Q: The target is a bacterial fatty acid kinase subunit A-like middle domain-containing protein: MIEYKFDTQLLIEGKNLSEDDINEYITKNIEGDCLLAVGDEELIKIHFHTNTPWKVVEYCASLGEIYDIVIENMERQANGLKG

The starting nanobody, numbered sequentially along its chain: EVQLVESGGGVVQPGGSLRLSCAASGFTISSYFLYWYRQAAGIERELIATITKSGDRYYVDSVKGRFTISRDNSENTMYLQMNSLRAEDTGLYYCARIDGVRTMEFYWGQGTLVTVSS

Modelled complex:
């Protein structure tokens, strides 16, 4: 059973990015699972399973330039459809 | 040279416990986020636990309350305590550290096998 439908991935390019702050914010404020927020103060990669991918995108856009944004619906993929 | 060496895997009955170790060399473990991943047969590696530079700990839902990540900075070693093991926990367990941000690749250990069967 897929509890969180969207596999949400993106890069954040910016200055003074903090892995710790990003991990804490997303964990505290956005429901989901399988959070990966890794990088350095200039580039962070995000991976997160959530039903509210727009919240992830909005938050990350507030931190820097976001790109390579991929959101895939895993529930559709599990049914043989394009996610 | 960055190296990660997992140990502590084995065969255990459902409901049992194991403690995995990840011995690190070539870097100081408190300077990096460290991760545990696992890989069941026919499935991609999946993240299960994270320990941050500051020591905060995060878990995926499937292991919350059963697994505990920790580290011992004086031994440069990370641990995964696994309790209440289930058949679905069977797999190859890896520790990981980011290789470099520009490549977005990880250093991996060789893995240690955990088999949960009666």
């Amino acid at each position: 059973m897929i509890e969180y439908k969207f596999d949400t991935q993106l890069l954040i390019e910016g200055k003074n990015l903090s892995e710790d702050d990003i991990n804490e914010y997303i964990t505290k404020n956005i429901e989901g699972d399988c959070l990966l927020a890794v990088g350095d103060e200039e580039l962070i990669k995000i991976h997160f399973h959530t039903n509210t991918p727009w919240k992830v995108v909005e938050y990350c856009a507030s931190l820097g330039e976001i790109y390579d944004i991929v959101i895939e619906n895993m529930e559709r993929q599990a049914n043989g459809l394009k996610g | 040279e960055v190296q990660l060496v997992e140990s502590g895997g084995g065969v255990v009955q459902p409901g049992g416990s194991l403690r995995l170790s990840c011995a690190a060399s070539g870097f100081t473990i408190s300077s990096y986020f460290l991760y545990w991943y696992r890989q069941a047969a026919g499935i991609e590696r999946e993240l299960i636990a994270t320990i941050t530079k500051s020591g905060d700990r995060y878990y995926v839902d499937s292991v919350k309350g059963r697994f505990t990540i920790s580290r011992d900075n004086s031994e440069n070693t990370m641990y995964l305590q696994m309790n209440s093991l289930r058949a679905e926990d069977t797999g190859l367990y890896y520790c990981a550290r980011i290789d470099g941000v520009r490549t977005m690749e990880f250093y991996w250990g060789q893995g240690t096998l955990v088999t949960v069967s009666s």

All structures and binding effects here are computed, not measured. What does the binder swap Y58R do?

A: It is predicted to bind far more weakly than the start. Y58, in CDR2, rests against the target's helix residues N23 and T27. With flexible, charged arginine replacing that flat ring, no reliable binding pose emerges.

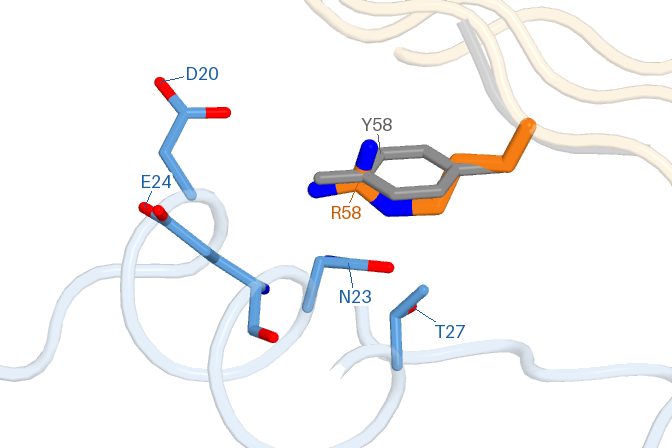
Y58R near target N23 and T27, with the old side chain gray, the new orange and target residues blue. Only one of the repeated predictions is pictured each time, with dashes for its possible hydrogen bonds; only those that persist from model to model count as bonds in the text.

Q: What about T52R/V101R on the starting design?

A: It underperforms badly in silico. T52 in CDR2 grazes target D20, while V101 in CDR3 sits against target G39, D40 and L43. The variant cannot be placed confidently, perhaps because the arginines are too bulky despite the nearby acids.

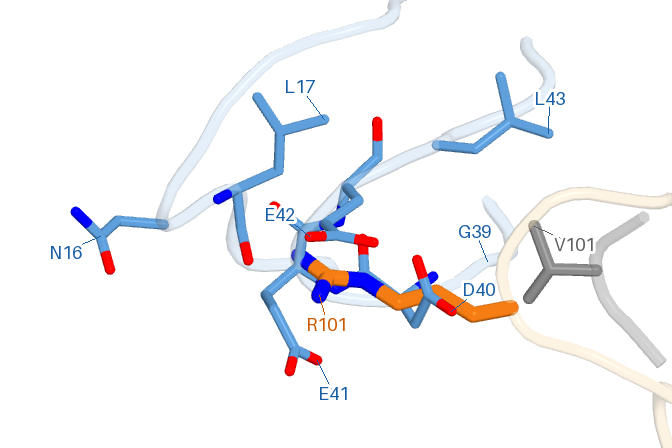
V101R overlaid on the earlier pose, near target G39, D40 and L43.

Q: And F33L/T52N?

A: Predicted binding is much weaker. The pair removes the CDR1 ring lying against target E19 and D20 and alters the threonine beside D20. No dependable pose remains, and neither swap can be blamed alone.

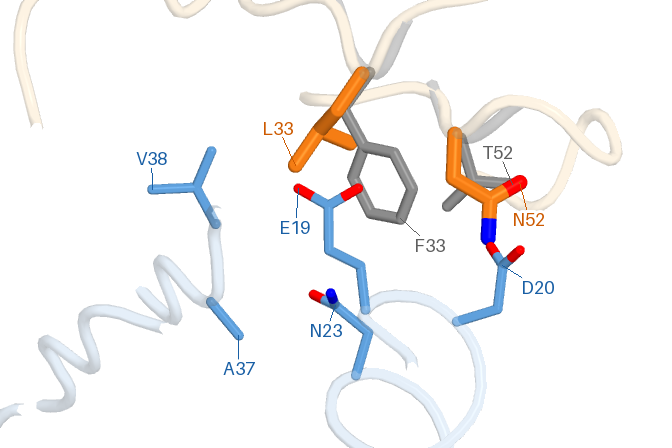
F33L/T52N overlaid on the earlier pose, near target E19, D20 and N23.

Q: How does F33W fare?

A: It underperforms the start in silico. Tryptophan is still aromatic, but its larger ring may not fit where phenylalanine meets target E19 and D20. The pose is too uncertain to tell.

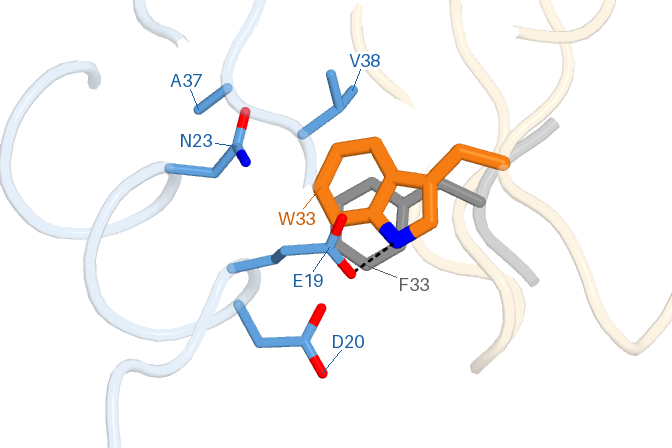
F33W beside target E19, D20 and N23.

Q: What happens with Y58H/R102K?

A: This design is predicted to bind more weakly. The smaller H58 only brushes target N23 and T27. In CDR3, K102 leans on target L43, which arginine scarcely reaches. The packing lost at 58 plausibly outweighs that gain.

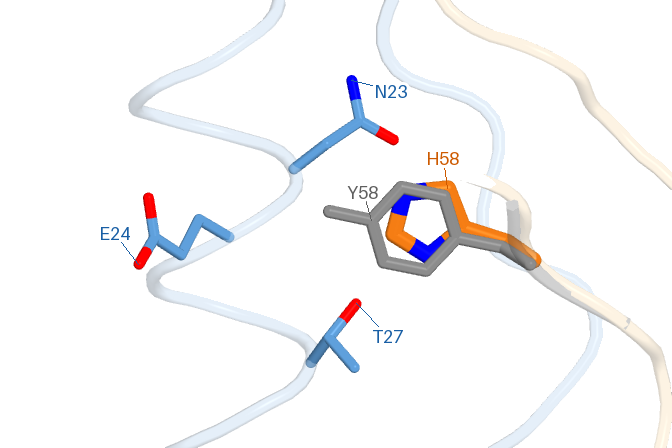
Y58H beside target N23, E24 and T27.

Q: And M104L?

A: It outperforms the start in silico and becomes the current lead. This CDR3 methionine contacts target V38 and K45, whereas leucine contacts L36 and K45. A branched, less flexible hydrophobic side chain may sit better on these strands.

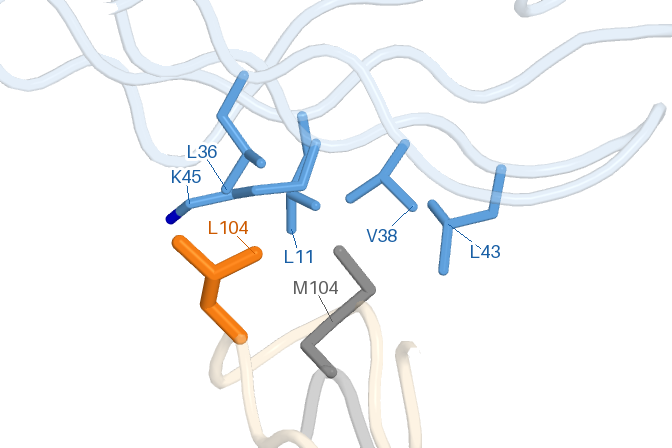
M104L among target L36, V38 and K45.

Q: What does T52V/V101P do to that lead?

A: Modelled binding becomes far weaker, with no trustworthy pose. In the current lead, T52 hydrogen-bonds to target D20, and V101 nestles against target G39, L43, I44 and K45. Valine lacks the hydroxyl for that bond, and proline may distort CDR3.

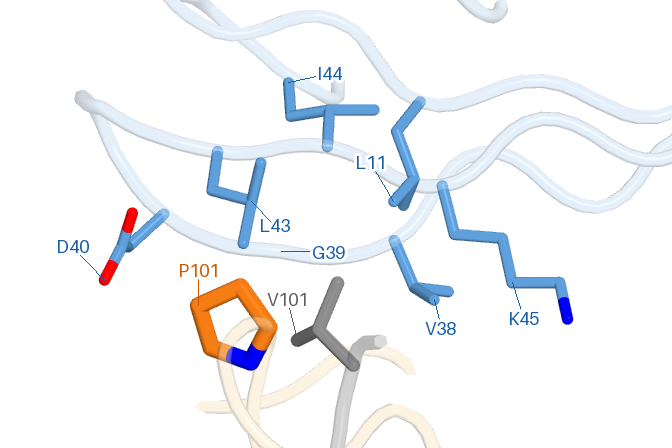
V101P near target G39, L43, I44 and K45.

Q: How about F33Y/D99K?

A: It is predicted to bind far more tightly and takes over as the current lead. Y33 still lies against target E19, and adds hydrogen bonds to the E19 and D20 backbones and the D20 and N23 side chains. CDR3 position 99 makes no lasting contact before or after. The new hydroxyl is the likelier cause, though the charge reversal could also suit this acidic target.

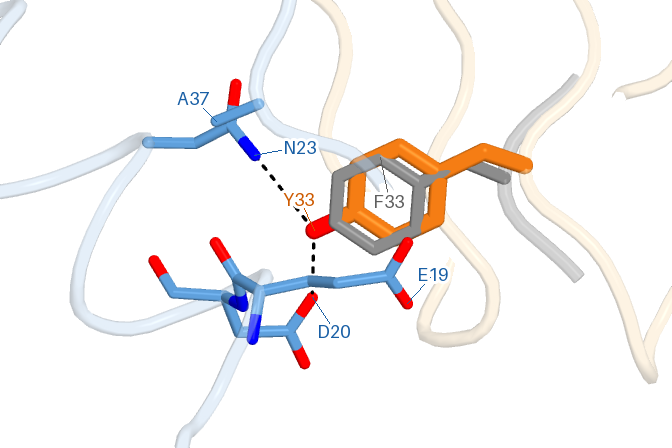
F33Y beside target E19, D20 and N23.

Q: What does adding D56K do?

A: Predicted binding is essentially unchanged, so the swap is not kept. The CDR2 aspartate has no stable partner, while lysine forms a salt bridge with target E24. The cost of shedding water and ordering the lysine may cancel the attraction.

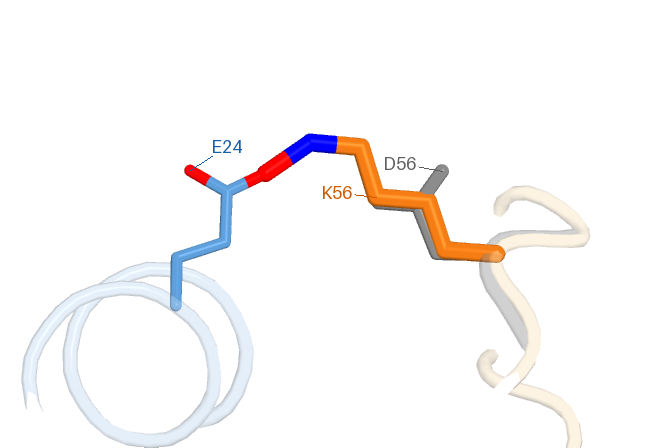
D56K beside target E24.

Q: And Y33K/K53Y?

A: In silico, it underperforms the current lead by a wide margin and has no convincing pose. It gives up both Y33's ring, with its hydrogen bonds to the target helix, and the salt bridge from CDR2's K53 to target E19. Either loss could matter.

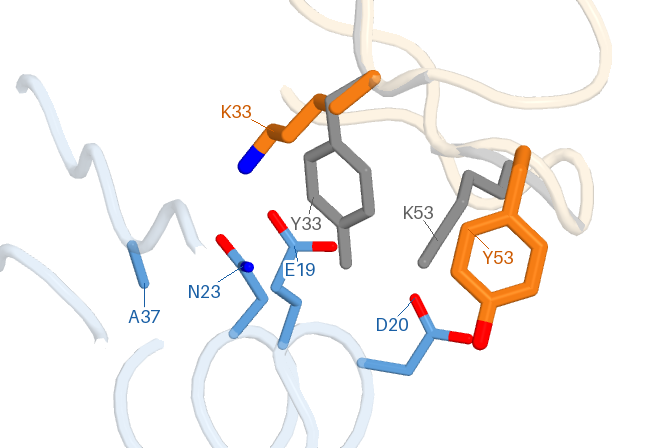
Y33K/K53Y overlaid on the earlier pose, near target E19, D20 and N23.

Q: What comes of I29F/R57A?

A: Tighter binding is predicted, making this the current lead. Neither CDR1 position 29 nor CDR2 position 57 steadily touches the target, before or after. Elsewhere, K53 loses its salt bridge to target E19, and L104 its contact with target L36. The contacts do not explain the gain.

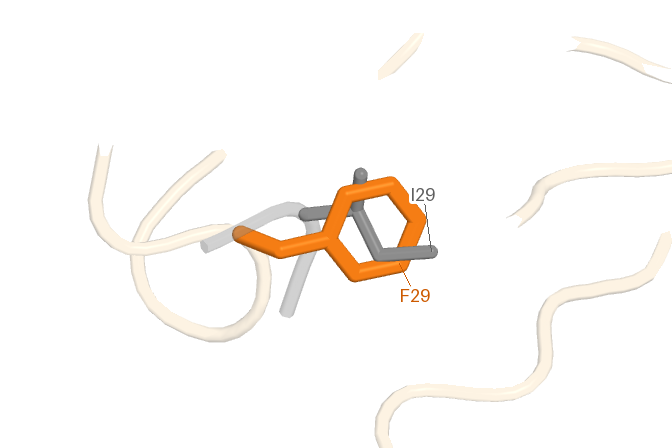
I29F, with no target residue close enough to draw.

Q: How does I98W/V101W compare?

A: It underperforms heavily in silico. In CDR3, W98 keeps isoleucine's contact with target V38 and adds G39, but W101 leaves the target's G39, L43, I44 and K45 for D40 and E42. Binder R102 also loses hydrogen bonds to target Y67 and the K45 backbone. Despite some new packing elsewhere, the large rings seem to displace the loop.

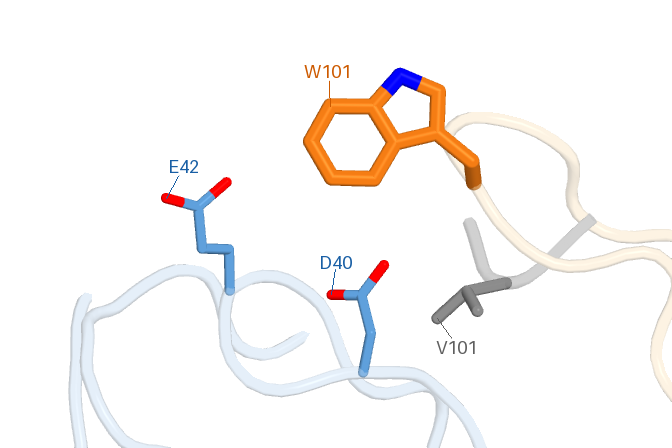
V101W near target D40 and E42, with the old binder overlaid on the new pose.

Q: And Y33D/V101K?

A: This pair is expected to bind much more weakly, and its pose is unresolved. Aspartate would put negative charge where tyrosine meets the target's acidic E19 and D20. Lysine would bring a long, positive side chain to valine's place beside target L43 and K45.

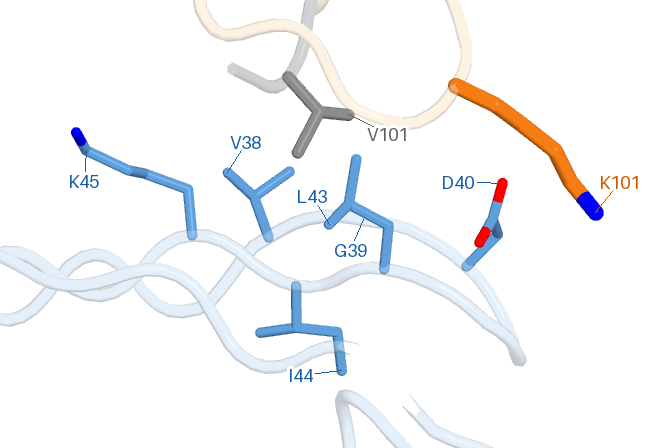
V101K overlaid on the earlier pose, near target G39, L43 and K45.

Q: What about K53Y/L104Y?

A: It greatly underperforms the current lead in silico. Y53 hydrogen-bonds to target E19, which K53 now hardly reaches, and Y104 adds target L36 to leucine's K45 contact. However, binder L47 loses target L36, and binder R102 loses its backbone hydrogen bond with K45. The added bulk may disturb the surrounding fit.

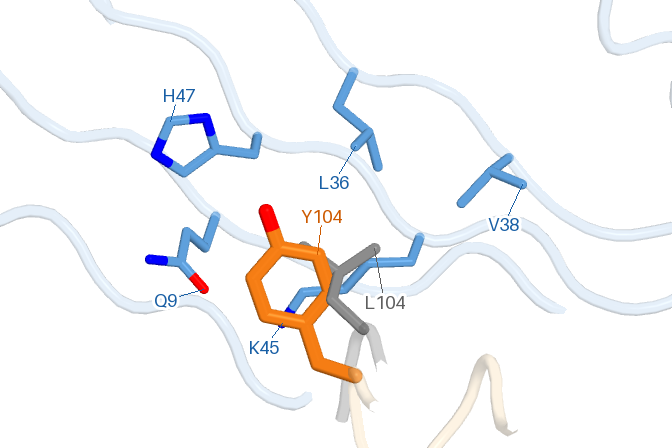
L104Y among target L36, V38 and K45.

Q: What does Y58R do in the current lead?

A: It is predicted to bind more weakly, a milder loss than in the starting design. R58 stays against target N23 but trades packing on T27 for a hydrogen bond. Binder Y33 regains target N23, and K53 its salt bridge to target E19, yet these apparently cannot replace the ring.

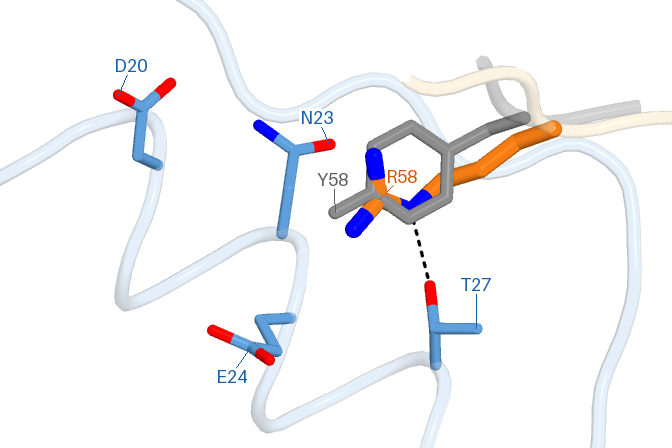
Y58R beside target N23, E24 and T27.

Q: And T52V alone?

A: It underperforms in silico. Both side chains only skim target D20 here, so the contacts show no clear cause. Since they are similar in shape, threonine's hydroxyl may simply suit the acidic neighbor better than a methyl group does.

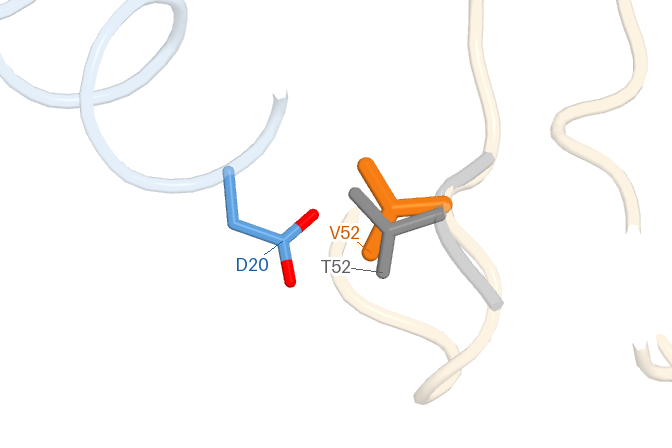
T52V beside target D20.

Q: How does S54K fare?

A: It performs about the same in silico and is not carried forward. The CDR2 serine makes no persistent contact, and lysine only grazes target D20, probably too lightly to matter.

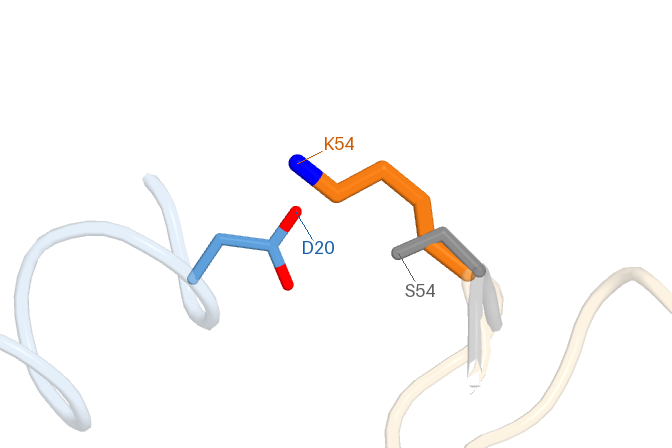
S54K near target D20.

Q: Which design ranks highest overall?

A: The one carrying I29F/F33Y/R57A/D99K/M104L, predicted to bind far more tightly than the start, with a confidently modelled interface: EVQLVESGGGVVQPGGSLRLSCAASGFTFSSYYLYWYRQAAGIERELIATITKSGDAYYVDSVKGRFTISRDNSENTMYLQMNSLRAEDTGLYYCARIKGVRTLEFYWGQGTLVTVSS

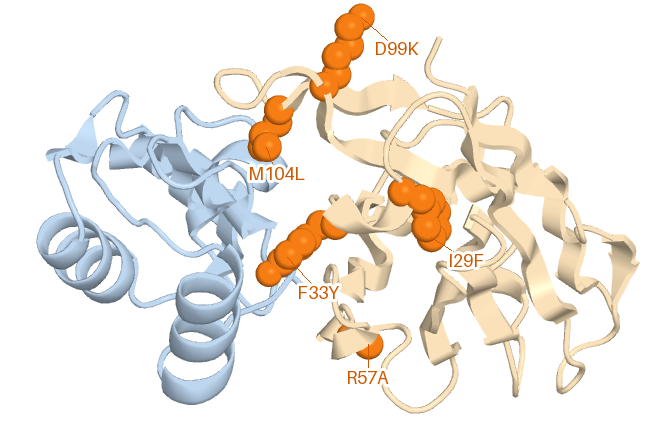
The final complex, with the target pale blue, the binder pale orange and side chains that differ from the start as orange spheres.

Q: What does this target want from a binder?

A: Along the target's helix, the predictions favor two binder tyrosines: Y33, packing against E19 and hydrogen-bonding to D20, and Y58, covering N23 and T27. Nearby, they prefer small, polar threonine at binder position 52.

On the target's strands, they favor moderately sized hydrophobic side chains from CDR3: I98 against V38, V101 against L43 through K45, and L104 against K45. Binder R102 adds hydrogen bonds to target Y67 and the K45 backbone. Binder Y35, L47 and F106 surround target L36, though no swap tests them.

The predictions disfavor replacing Y58, putting tryptophan at 33 or making 52 nonpolar. Paired swaps also argue against losing the ring at 33, large aromatics at 98, 101 or 104, and charge or proline at 101. Although the target is acidic, lysine at binder position 54 or 56 brings no predicted gain.